# A minibinder on a TatD family hydrolase

The surface covered by this 65-residue helical binder belongs to a TatD family hydrolase from Collinsella. It combines short helical stretches with loops, and presents neighbouring tryptophans, exposed backbone and several acidic side chains.

Target sequence: MQLFDMHCHLGLMANGEDVAQQAKSCELTLLDTGVLPSEFETEQRRHASNDSVYVACGLHPWWVTDTLKDSEIEQLIECARSYPLVGEVGLDFSNAHMQGSARQVQAFERLVTTCSISAIRSRLISIHAVQSASNVLDILEANATCQQANVIFHWFSGTGDDLTRARKLGCYFSINERMLQSRRGRAYAAQIEEECLLLETDFPLEPGSMCTARQICTSLNTTLEKLAQLRKTDAEALGEHIAQTSKRLLTSATA

Starting binder: MTEEEKKDKELLYEALAVLQEVMKEFKKTHGEEETYEPSMFATIKIKRANVAEKEKMLKELKAML

Folding the sequences together gives this model.
């Protein structure tokens, strides 16, 4: 069965290139999300000849502090003008990151506006939304983003009302093992429409550590089996449907 | 691969391995959730560094043990 990891960070692994090569032999496809736009060109070159890796340009909200160089935000915007895969981006209003919230909103609003006026169709955007899902949704709605882009909420942790809003917009949800460790995450995973479900790992669990493609595949299969149990459905059939959705999203964005 | 590229890769792996040891000690006093973000920032800084900078960072990391 083909497996898709729709949110991982090869750039945060000690051996990301090795993992990418292993993925070729495992029928594993990776959406490799970035944390800094200045890293994107190097990461894209690193994986350019590997059909199992799709590289996204991202600016993770944890980096969006008062000391972040404006050139990082400008690089994100420039990339979004001509490149269809964006992620990880979004907002984090947790206590640890709330101090940067105004600058995060400004950067995310600029990104979303750029996406809305771009000629790119079927763009893919992987979203970080911690204690901020309603704010992300406000910005997406104001720009009609989901009419021209496929938006993925990575590891969704918003309220039930936020989930309902995201589902009505046609958003996708990438589910990892850790999301399913909480009662709320399990409840959400059980009620999301099957056609909106994706799998992910958010690996590495420890930035700077060694990983393997087998560990990624094990995590994805564990998540899939748990998801099928929660939904009282056949795991193989669910996995095939999720894989087809993932493939369609990636190929539509890069066609 | 050039000799310089091989040295850079060896320094990268060694520096990240020592970082893992440093962060293991950090976890004992701060927990896993508080460890992830510093690990991410440090990993990116090490990967961006040139050979001379990586050698300096490795020395500094070893001093933390």
């Amino acid at each position: 069965m083909q497996l898709f990891d729709m949110h991982c960070h090869l750039g945060l692994m000690a051996n990301g290139e090795d993992v990418a090569q292993q993925a070729k032999s495992c029928e594993l496809t990776l959406l490799d999300t970035g944390v800094l736009p200045s890293e994107f060109e190097t990461e894209q070159r690193r994986h350019a000849s590997n059909d199992s890796v799709y590289v996204a340009c991202g600016l993770h909200p944890w980096w969006v502090t008062d000391t972040l160089k404006d050139s990082e935000i400008e690089q994100l915007i420039e990339c979004a003008r001509s490149y269809p895969l964006v992620g990880e981006v979004g907002l984090d209003f947790s206590n640890a990151h709330m101090q940067g919230s105004a600058r995060q909103v400004q950067a995310f609003e600029r990104l979303v506006t750029t996406c809305s006026i771009s000629a790119i169709r079927s763009r893919l955007i992987s979203i970080h939304a911690v204690q901020s899902a309603s704010n992300v949704l406000d910005i997406l709605e104001a720009n009609a983003t989901c009419q021209q882009a496929n938006v993925i909420f990575h590891w969704f942790s918003g309220t039930g009302d936020d989930l309902t809003r995201a589902r009505k917009l046609g958003c996708y949800f990438s589910i990892n093992e850790r999301m399913l460790q909480s009662r709320r995450g399990r409840a959400y995973a059980a009620q999301i429409e099957e056609e909106c479900l994706l799998l992910e790992t958010d690996f590495p669990l420890e930035p700077g550590s060694m990983c393997t493609a087998r560990q990624i595949c094990t995590s994805l299969n564990t998540t899939l089996e748990k998801l099928a149990q929660l939904r009282k459905t056949d795991a193989e059939a669910l996995g095939e449907h999720i894989a087809q959705t993932s493939k369609r999203l990636l190929t539509s964005a890069t066609a | 691969m050039t000799e310089e590229e091989k040295k850079d890769k060896e320094l990268l792996y060694e520096a990240l391995a020592v970082l893992q040891e440093v962060m293991k000690e950090f976890k004992k006093t701060h927990g896993e959730e508080e460890t992830y973000e510093p690990s991410m920032f440090a990993t990116i800084k090490i990967k961006r560094a040139n050979v001379a900078e990586k050698e300096k960072m490795l020395k500094e990391l070893k001093a933390m043990l």

At the outset, binder helix 2 runs across target L12, W62, W63 and P207, reaching target H97 at one end and E39 at the other. Helix 1 lies beside target A14 and the loop from E206 to S209.

All structures and outcomes here are computed, with no assay behind them. Each round makes replacements in the binder and is compared with the parent sequence, the best design up to that point.

## Round 1: E21→K + F41→H

After E21→K + F41→H, the predicted affinity is higher. Position 21, in helix 1, has no lasting target contact with either charge. In helix 2, H41 rests against target W63 as phenylalanine did, with a smaller, more polar ring. Binder Y13 gains contact with target N15, while helix 2 loses some packing. These contacts do not clearly explain the gain. Both replacements enter the parent sequence.

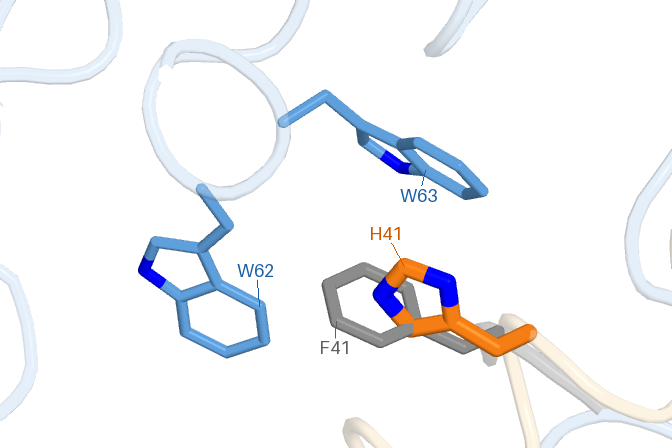
F41→H beside target W62 and W63, with the old side chain gray, the new one orange and target residues blue. Only one of the repeated predictions is pictured each time, with dashes for its possible hydrogen bonds; the text follows the consensus of the predictions, so the two can differ.

## Round 2: Q20→L + E37→Q + H41→F

The Q20→L + E37→Q + H41→F variant is expected to bind far less tightly than the parent sequence. Leucine cannot make the hydrogen bond from binder Q20 to the backbone of target P207. Glutamine neutralizes binder E37, the partner of target H97, and F41 restores the starting ring. No reliable placement emerges, leaving the cause open, and the parent stays.

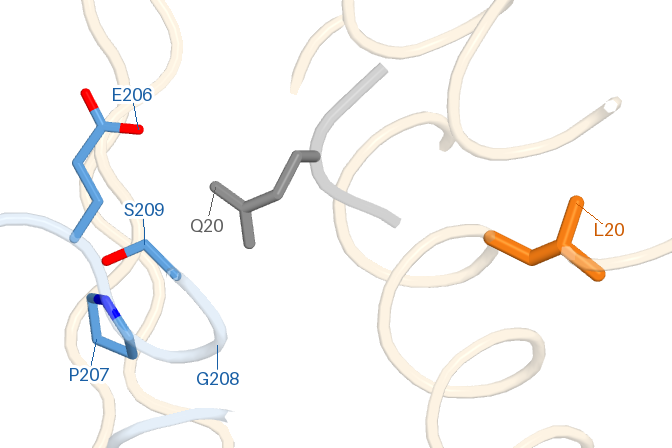
Q20→L laid onto the parent's pose, near target E206 to S209.

## Round 3: K9→T + Y36→M + E37→D

The modelled grip of the K9→T + Y36→M + E37→D variant loosens greatly. T9, in helix 1, gives up a salt bridge to target D18. M36 still meets target W62 and P207 but lacks the tyrosine's contact with L205. The shorter D37 keeps the hydrogen bond to target H97 yet no longer reaches W62. Any of these losses may contribute, and none of the replacements is kept.

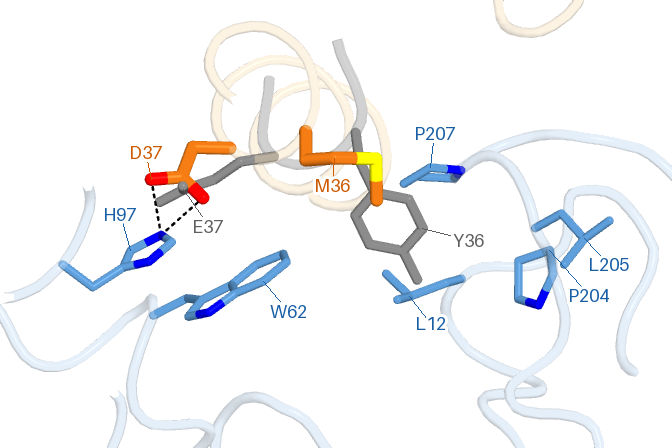
Y36→M and E37→D with target W62, H97, L205 and P207.

## Round 4: E37→Q + M40→F + R48→Q

E37→Q + M40→F + R48→Q, placed in the parent sequence, shifts predicted binding very unfavorably. Q37 retains the hydrogen bond to target H97, and F40 spreads further than methionine, adding target V35, H60 and W62. Q48 hydrogen-bonds to target E39 but forfeits the arginine's salt bridge there and its bond to S38. Binder Y13 also loses contacts. The added packing seems unable to offset these losses, and the variant is dropped.

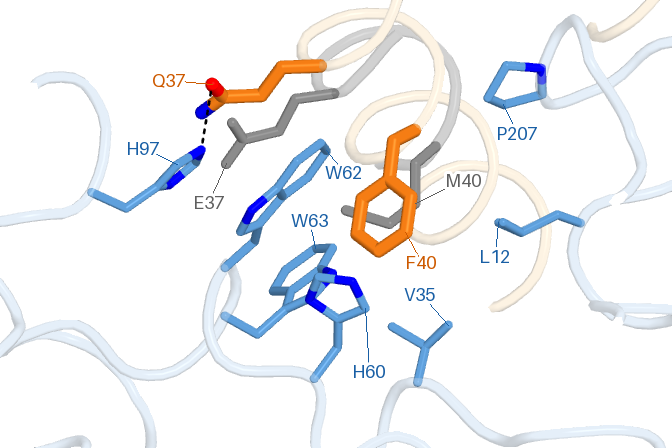
M40→F and E37→Q among target V35, H60, W62, W63 and H97.

## Round 5: Y13→W + Y36→K + K47→Y

According to the prediction, the Y13→W + Y36→K + K47→Y variant binds far worse than the parent sequence. Tryptophan lacks the hydroxyl with which binder Y13 can bond to target D18. K36 brings charge where a ring covered target W62, L205 and P207, and Y47 removes the amine that bonded to the backbone of target G11 and M13. The modelled complex is too uncertain to separate these effects, and the parent stands.

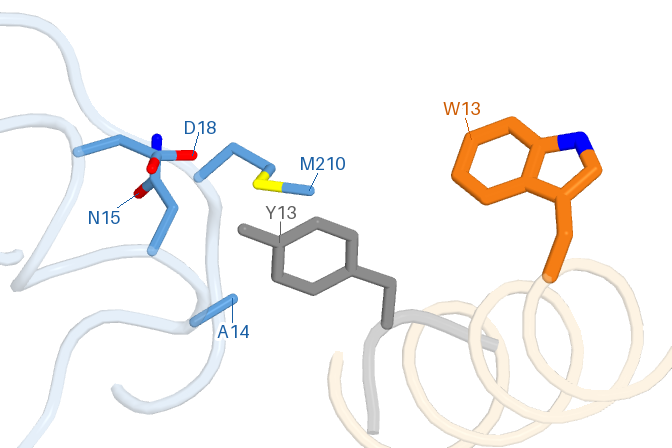
Y13→W laid onto the parent's pose, near target N15, D18 and M210.

## Round 6: E3→P + S39→G

After E3→P + S39→G, the predicted affinity is much lower. Position 3 makes no stable target contact before or after, though proline could alter the start of helix 1. G39 only grazes target P207, against which serine rested. Binder Y13 loses its hold on target D18 and M210, perhaps because the helix shifts. The pair is discarded.

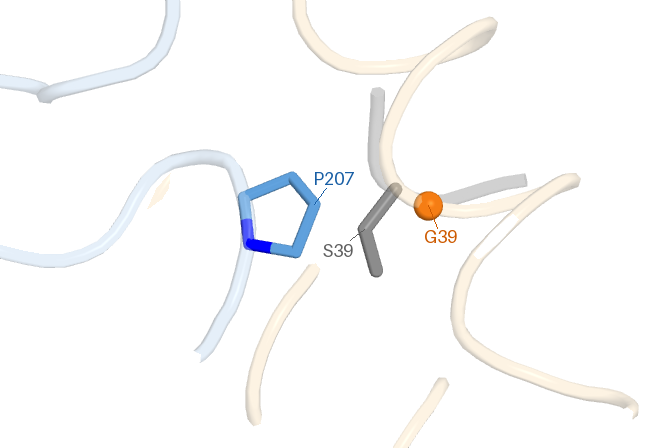
S39→G beside target P207.

## Round 7: Q20→L + P38→V + S39→G

The Q20→L + P38→V + S39→G variant is expected to bind more tightly than the parent sequence. L20 trades the hydrogen bond to target P207 for nonpolar contact with G208 and S209. Position 38 stays out of contact, but replacing proline may regularize helix 2. G39 again only skims target P207. Elsewhere, binder E33 gains contact with target W62 and E37 with H97, while K27 loses its salt bridge to E206.

Q20→L and S39→G each appeared in an earlier losing variant, so their companions evidently matter. All three replacements enter the parent sequence, none with individual credit.

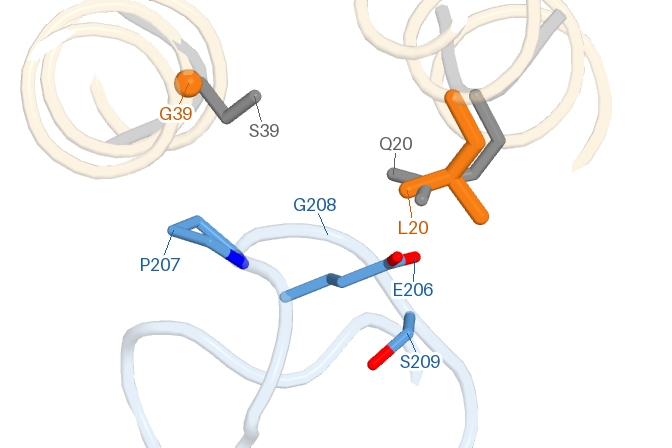
Q20→L and S39→G along target E206 to S209.

## Round 8: L20→Y + E37→M

The modelled grip of the L20→Y + E37→M variant loosens. The bulkier Y20 leaves target G208 and S209 and merely brushes E206. M37 keeps target W62 but loses H97, which now hydrogen-bonds to binder E33. Both new side chains appear to fit their sites less fully, and neither is retained.

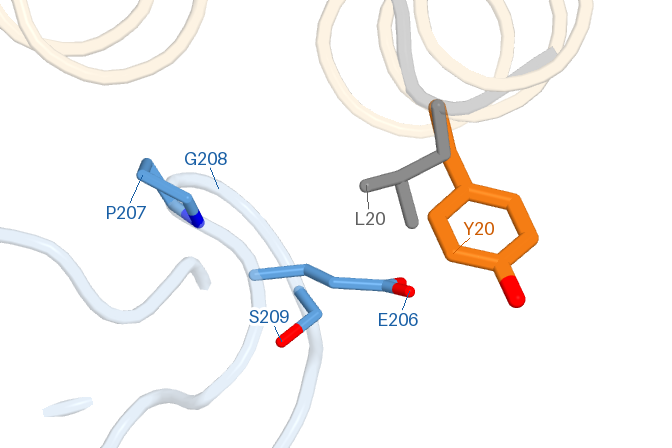
L20→Y beside target E206 to S209.

## Round 9: H41→V + R48→G

H41→V + R48→G, introduced into the parent sequence, moves predicted binding sharply for the worse. Valine removes the ring next to target W63, and glycine deletes the side chain that engaged target S38 and E39. Both also favor helices poorly. These are plausible causes only, since the binder finds no dependable position. The parent is unchanged.

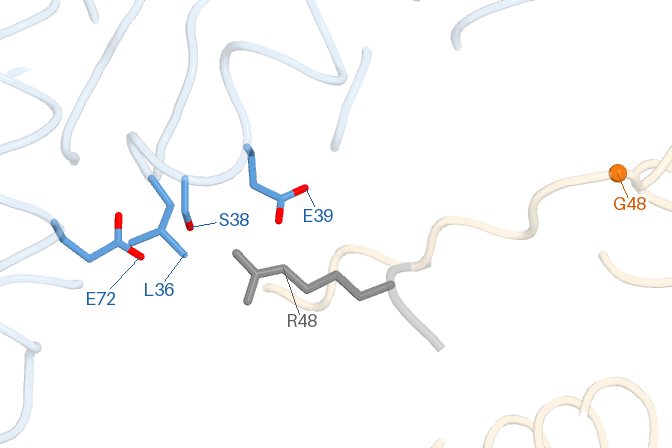
R48→G laid onto the parent's pose, near target S38 and E39.

## Round 10: E33→D + K47→R + R48→E

According to the prediction, the E33→D + K47→R + R48→E variant binds far worse than the parent sequence. D33 shortens an acid lying against target W62 and near D92, while R47 enlarges the group that bonds to the target backbone. E48 would face target E39 with like charge. That repulsion is the natural suspect, though no trustworthy complex confirms it. The variant is set aside.

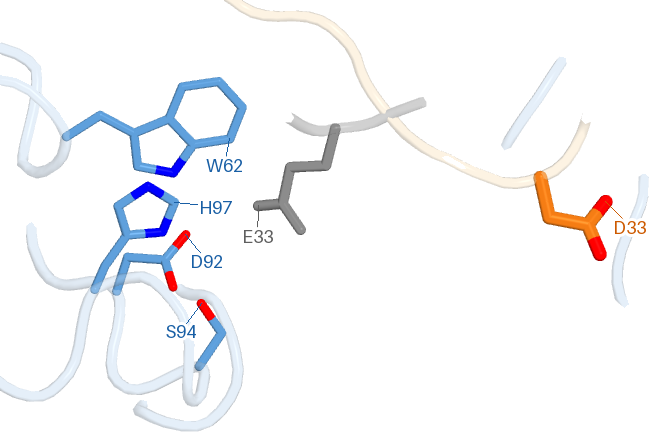
E33→D laid onto the parent's pose, near target W62, D92 and H97.

## Round 11: Y36→I + H41→E

After Y36→I + H41→E, the predicted affinity is much lower. Isoleucine is hydrophobic but may lack the tyrosine's reach across target W62, L205 and P207. E41 puts an acid where a ring met target W63. The binder's placement becomes uncertain, so neither effect can be checked, and both rings stay in the parent.

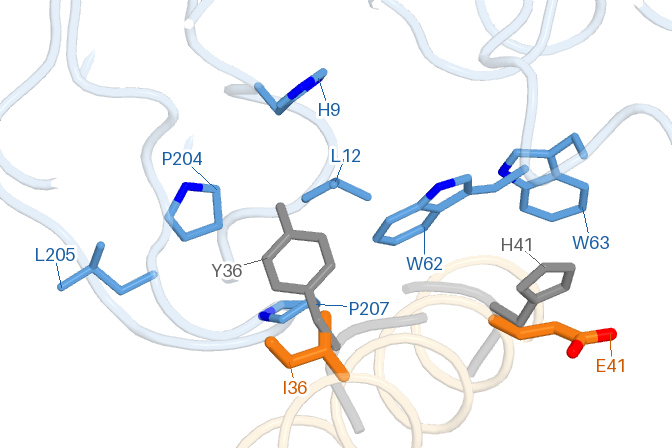
Y36→I and H41→E laid onto the parent's pose, near target W62, W63, L205 and P207.

## Round 12: L20→R + E37→Q

The L20→R + E37→Q variant is expected to bind far less tightly than the parent sequence. R20 sets a long, charged side chain where leucine lay against target G208 and S209, and Q37 removes the charge beside target H97. No credible arrangement results, and the pair is dropped. E37→Q has now appeared repeatedly in large losses, which suggests, without proving, that its charge matters.

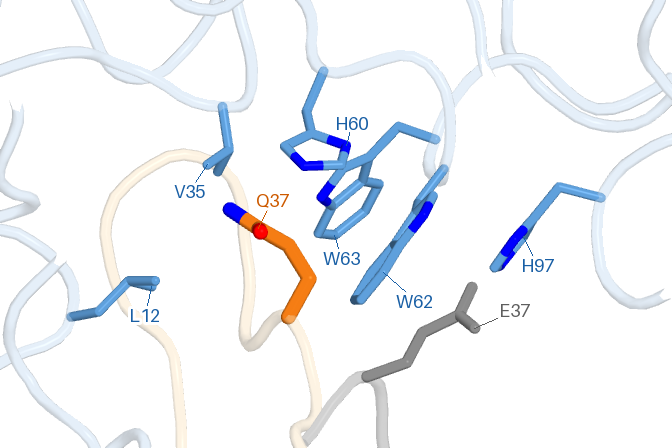
E37→Q laid onto the parent's pose, near target W62 and H97.

## Round 13: L12→F + Y36→L + K47→R

The modelled grip of the L12→F + Y36→L + K47→R variant loosens. Binder F12, in helix 1, settles against target A14, which leucine hardly reached. L36 keeps target W62 and P207 but, like methionine earlier, misses L205. R47 preserves the backbone bonds to target G11 and M13 yet approaches the like-charged target R46. Binder T43 also loses packing against target P207 and G208. These costs seem to outweigh the new contact, and the parent remains.

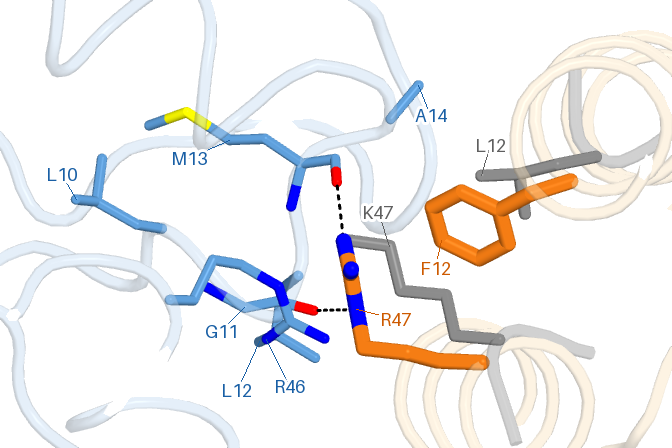
K47→R and L12→F with target G11, M13, A14 and R46.

## Round 14: Y13→I + R48→Y

Y13→I + R48→Y, placed in the parent sequence, shifts predicted binding very unfavorably. The side chain of I13 cannot hydrogen-bond to target D18, and Y48 cannot form a salt bridge with target E39. Each helix would thus lose a link to a target acid, although the model gives no firm complex to show it. Neither replacement is kept.

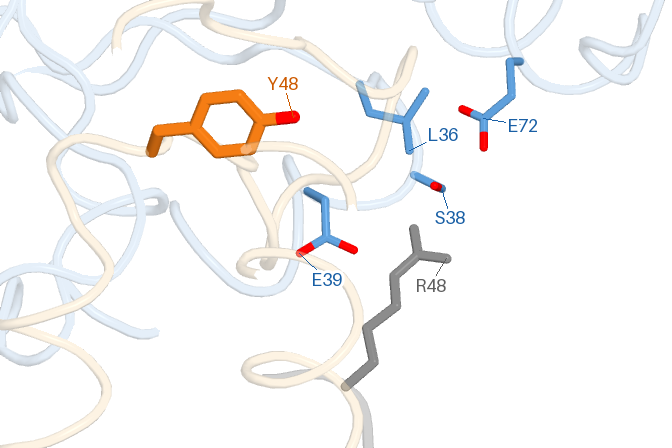
R48→Y laid onto the parent's pose, near target S38 and E39.

## Round 15: G39→F + M40→K + I44→Y

According to the prediction, the G39→F + M40→K + I44→Y variant binds far worse than the parent sequence. Binder M40 had nestled among target L12, V35, W62, W63 and P207, a nonpolar setting ill suited to lysine. F39 adds bulk near target P207, as Y44 does where isoleucine met L12 and W63. Buried charge and crowding are possible causes, but the binding geometry is unresolved. The parent stands.

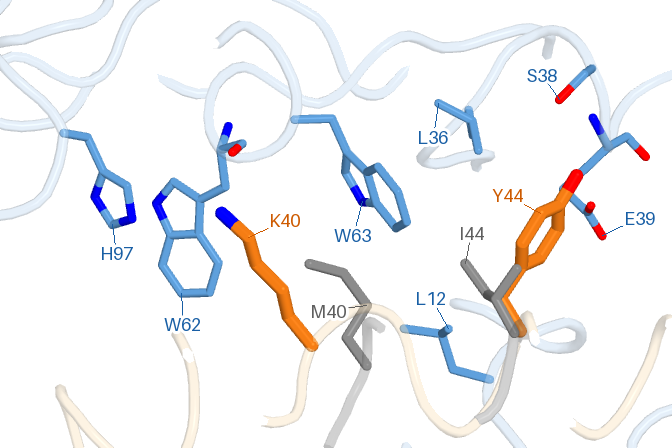
M40→K and I44→Y laid onto the parent's pose, near target L12, W62 and W63.

## Round 16: H41→L + T43→N + R48→F

After H41→L + T43→N + R48→F, the predicted affinity is much lower. L41 removes the ring beside target W63. Binder T43 had combined a hydrogen bond to the backbone of target G208 with packing against L12 and P207, a fit that asparagine may not reproduce. F48 offers target E39 no charge. With no convincing placement, the loss cannot be apportioned, and all three are discarded.

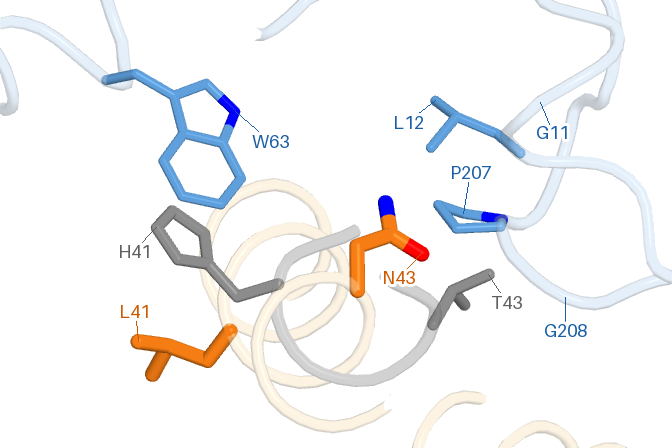
T43→N and H41→L laid onto the parent's pose, near target L12, W63, P207 and G208.

## Round 17: Y13→R + I44→V

The Y13→R + I44→V variant is expected to bind far less tightly than the parent sequence. Arginine could in principle pair with target D18, but lacks the ring that lay against target M210. Valine shortens the side chain touching target L12 and W63. The complex is too poorly defined to explain so large a loss, and the parent is retained.

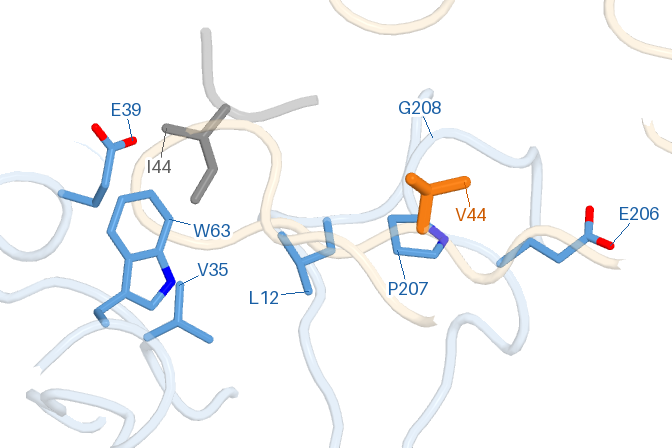
I44→V laid onto the parent's pose, near target L12, V35 and W63.

## Round 18: K9→E + E37→K

The modelled grip of the K9→E + E37→K variant loosens. Binder K9 had only a faint contact with target D18, and E9 has none that persists. K37 still lies against target W62 and H97 but loses the hydrogen bond to H97, which binder E33 takes up. Lysine can supply the packing but cannot accept a hydrogen bond, a possible reason for the decline. The pair is not adopted.

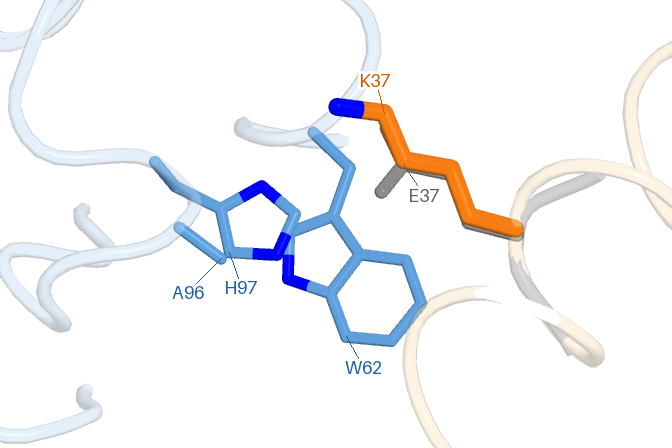
E37→K beside target W62, A96 and H97.

## The resulting design

The best design is that of round 7, carrying Q20→L + E21→K + P38→V + S39→G + F41→H. It is predicted to bind far better than the starting binder, with a confidently modelled interface.

Final binder: MTEEEKKDKELLYEALAVLLKVMKEFKKTHGEEETYEVGMHATIKIKRANVAEKEKMLKELKAML

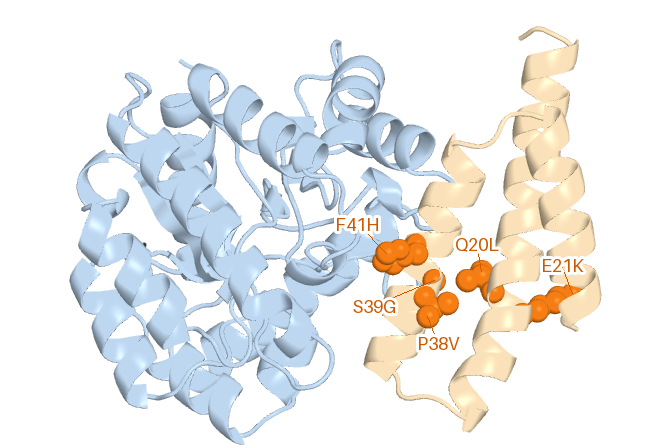
The final complex, with the target pale blue, the binder pale orange and side chains that differ from the start as orange spheres.

## What this target wants

The predictions favor a largely nonpolar centre on helix 2: tyrosine at 36 spanning target W62, L205 and P207, methionine at 40 and isoleucine at 44 against target L12 and W63, and histidine at 41 beside W63. Threonine at 43 adds both packing and a hydrogen bond to target G208.

Around this centre they favor glutamate at 37 for target H97, lysine at 47 for the backbone of target G11 and M13, and arginine at 48 for target S38 and E39. Helix 1 contributes tyrosine at 13 for target D18 and M210, and leucines at 16 and 20 along target A14, G208 and S209.

The changes to avoid are those that put charge into the centre, remove the ring at 13 or 36, exchange E37, or take away the positive charge at 48. Since replacements always came in groups, these preferences are inferences from combinations, best supported at 13, 36, 37 and 48, where several different side chains each accompany weaker predicted binding.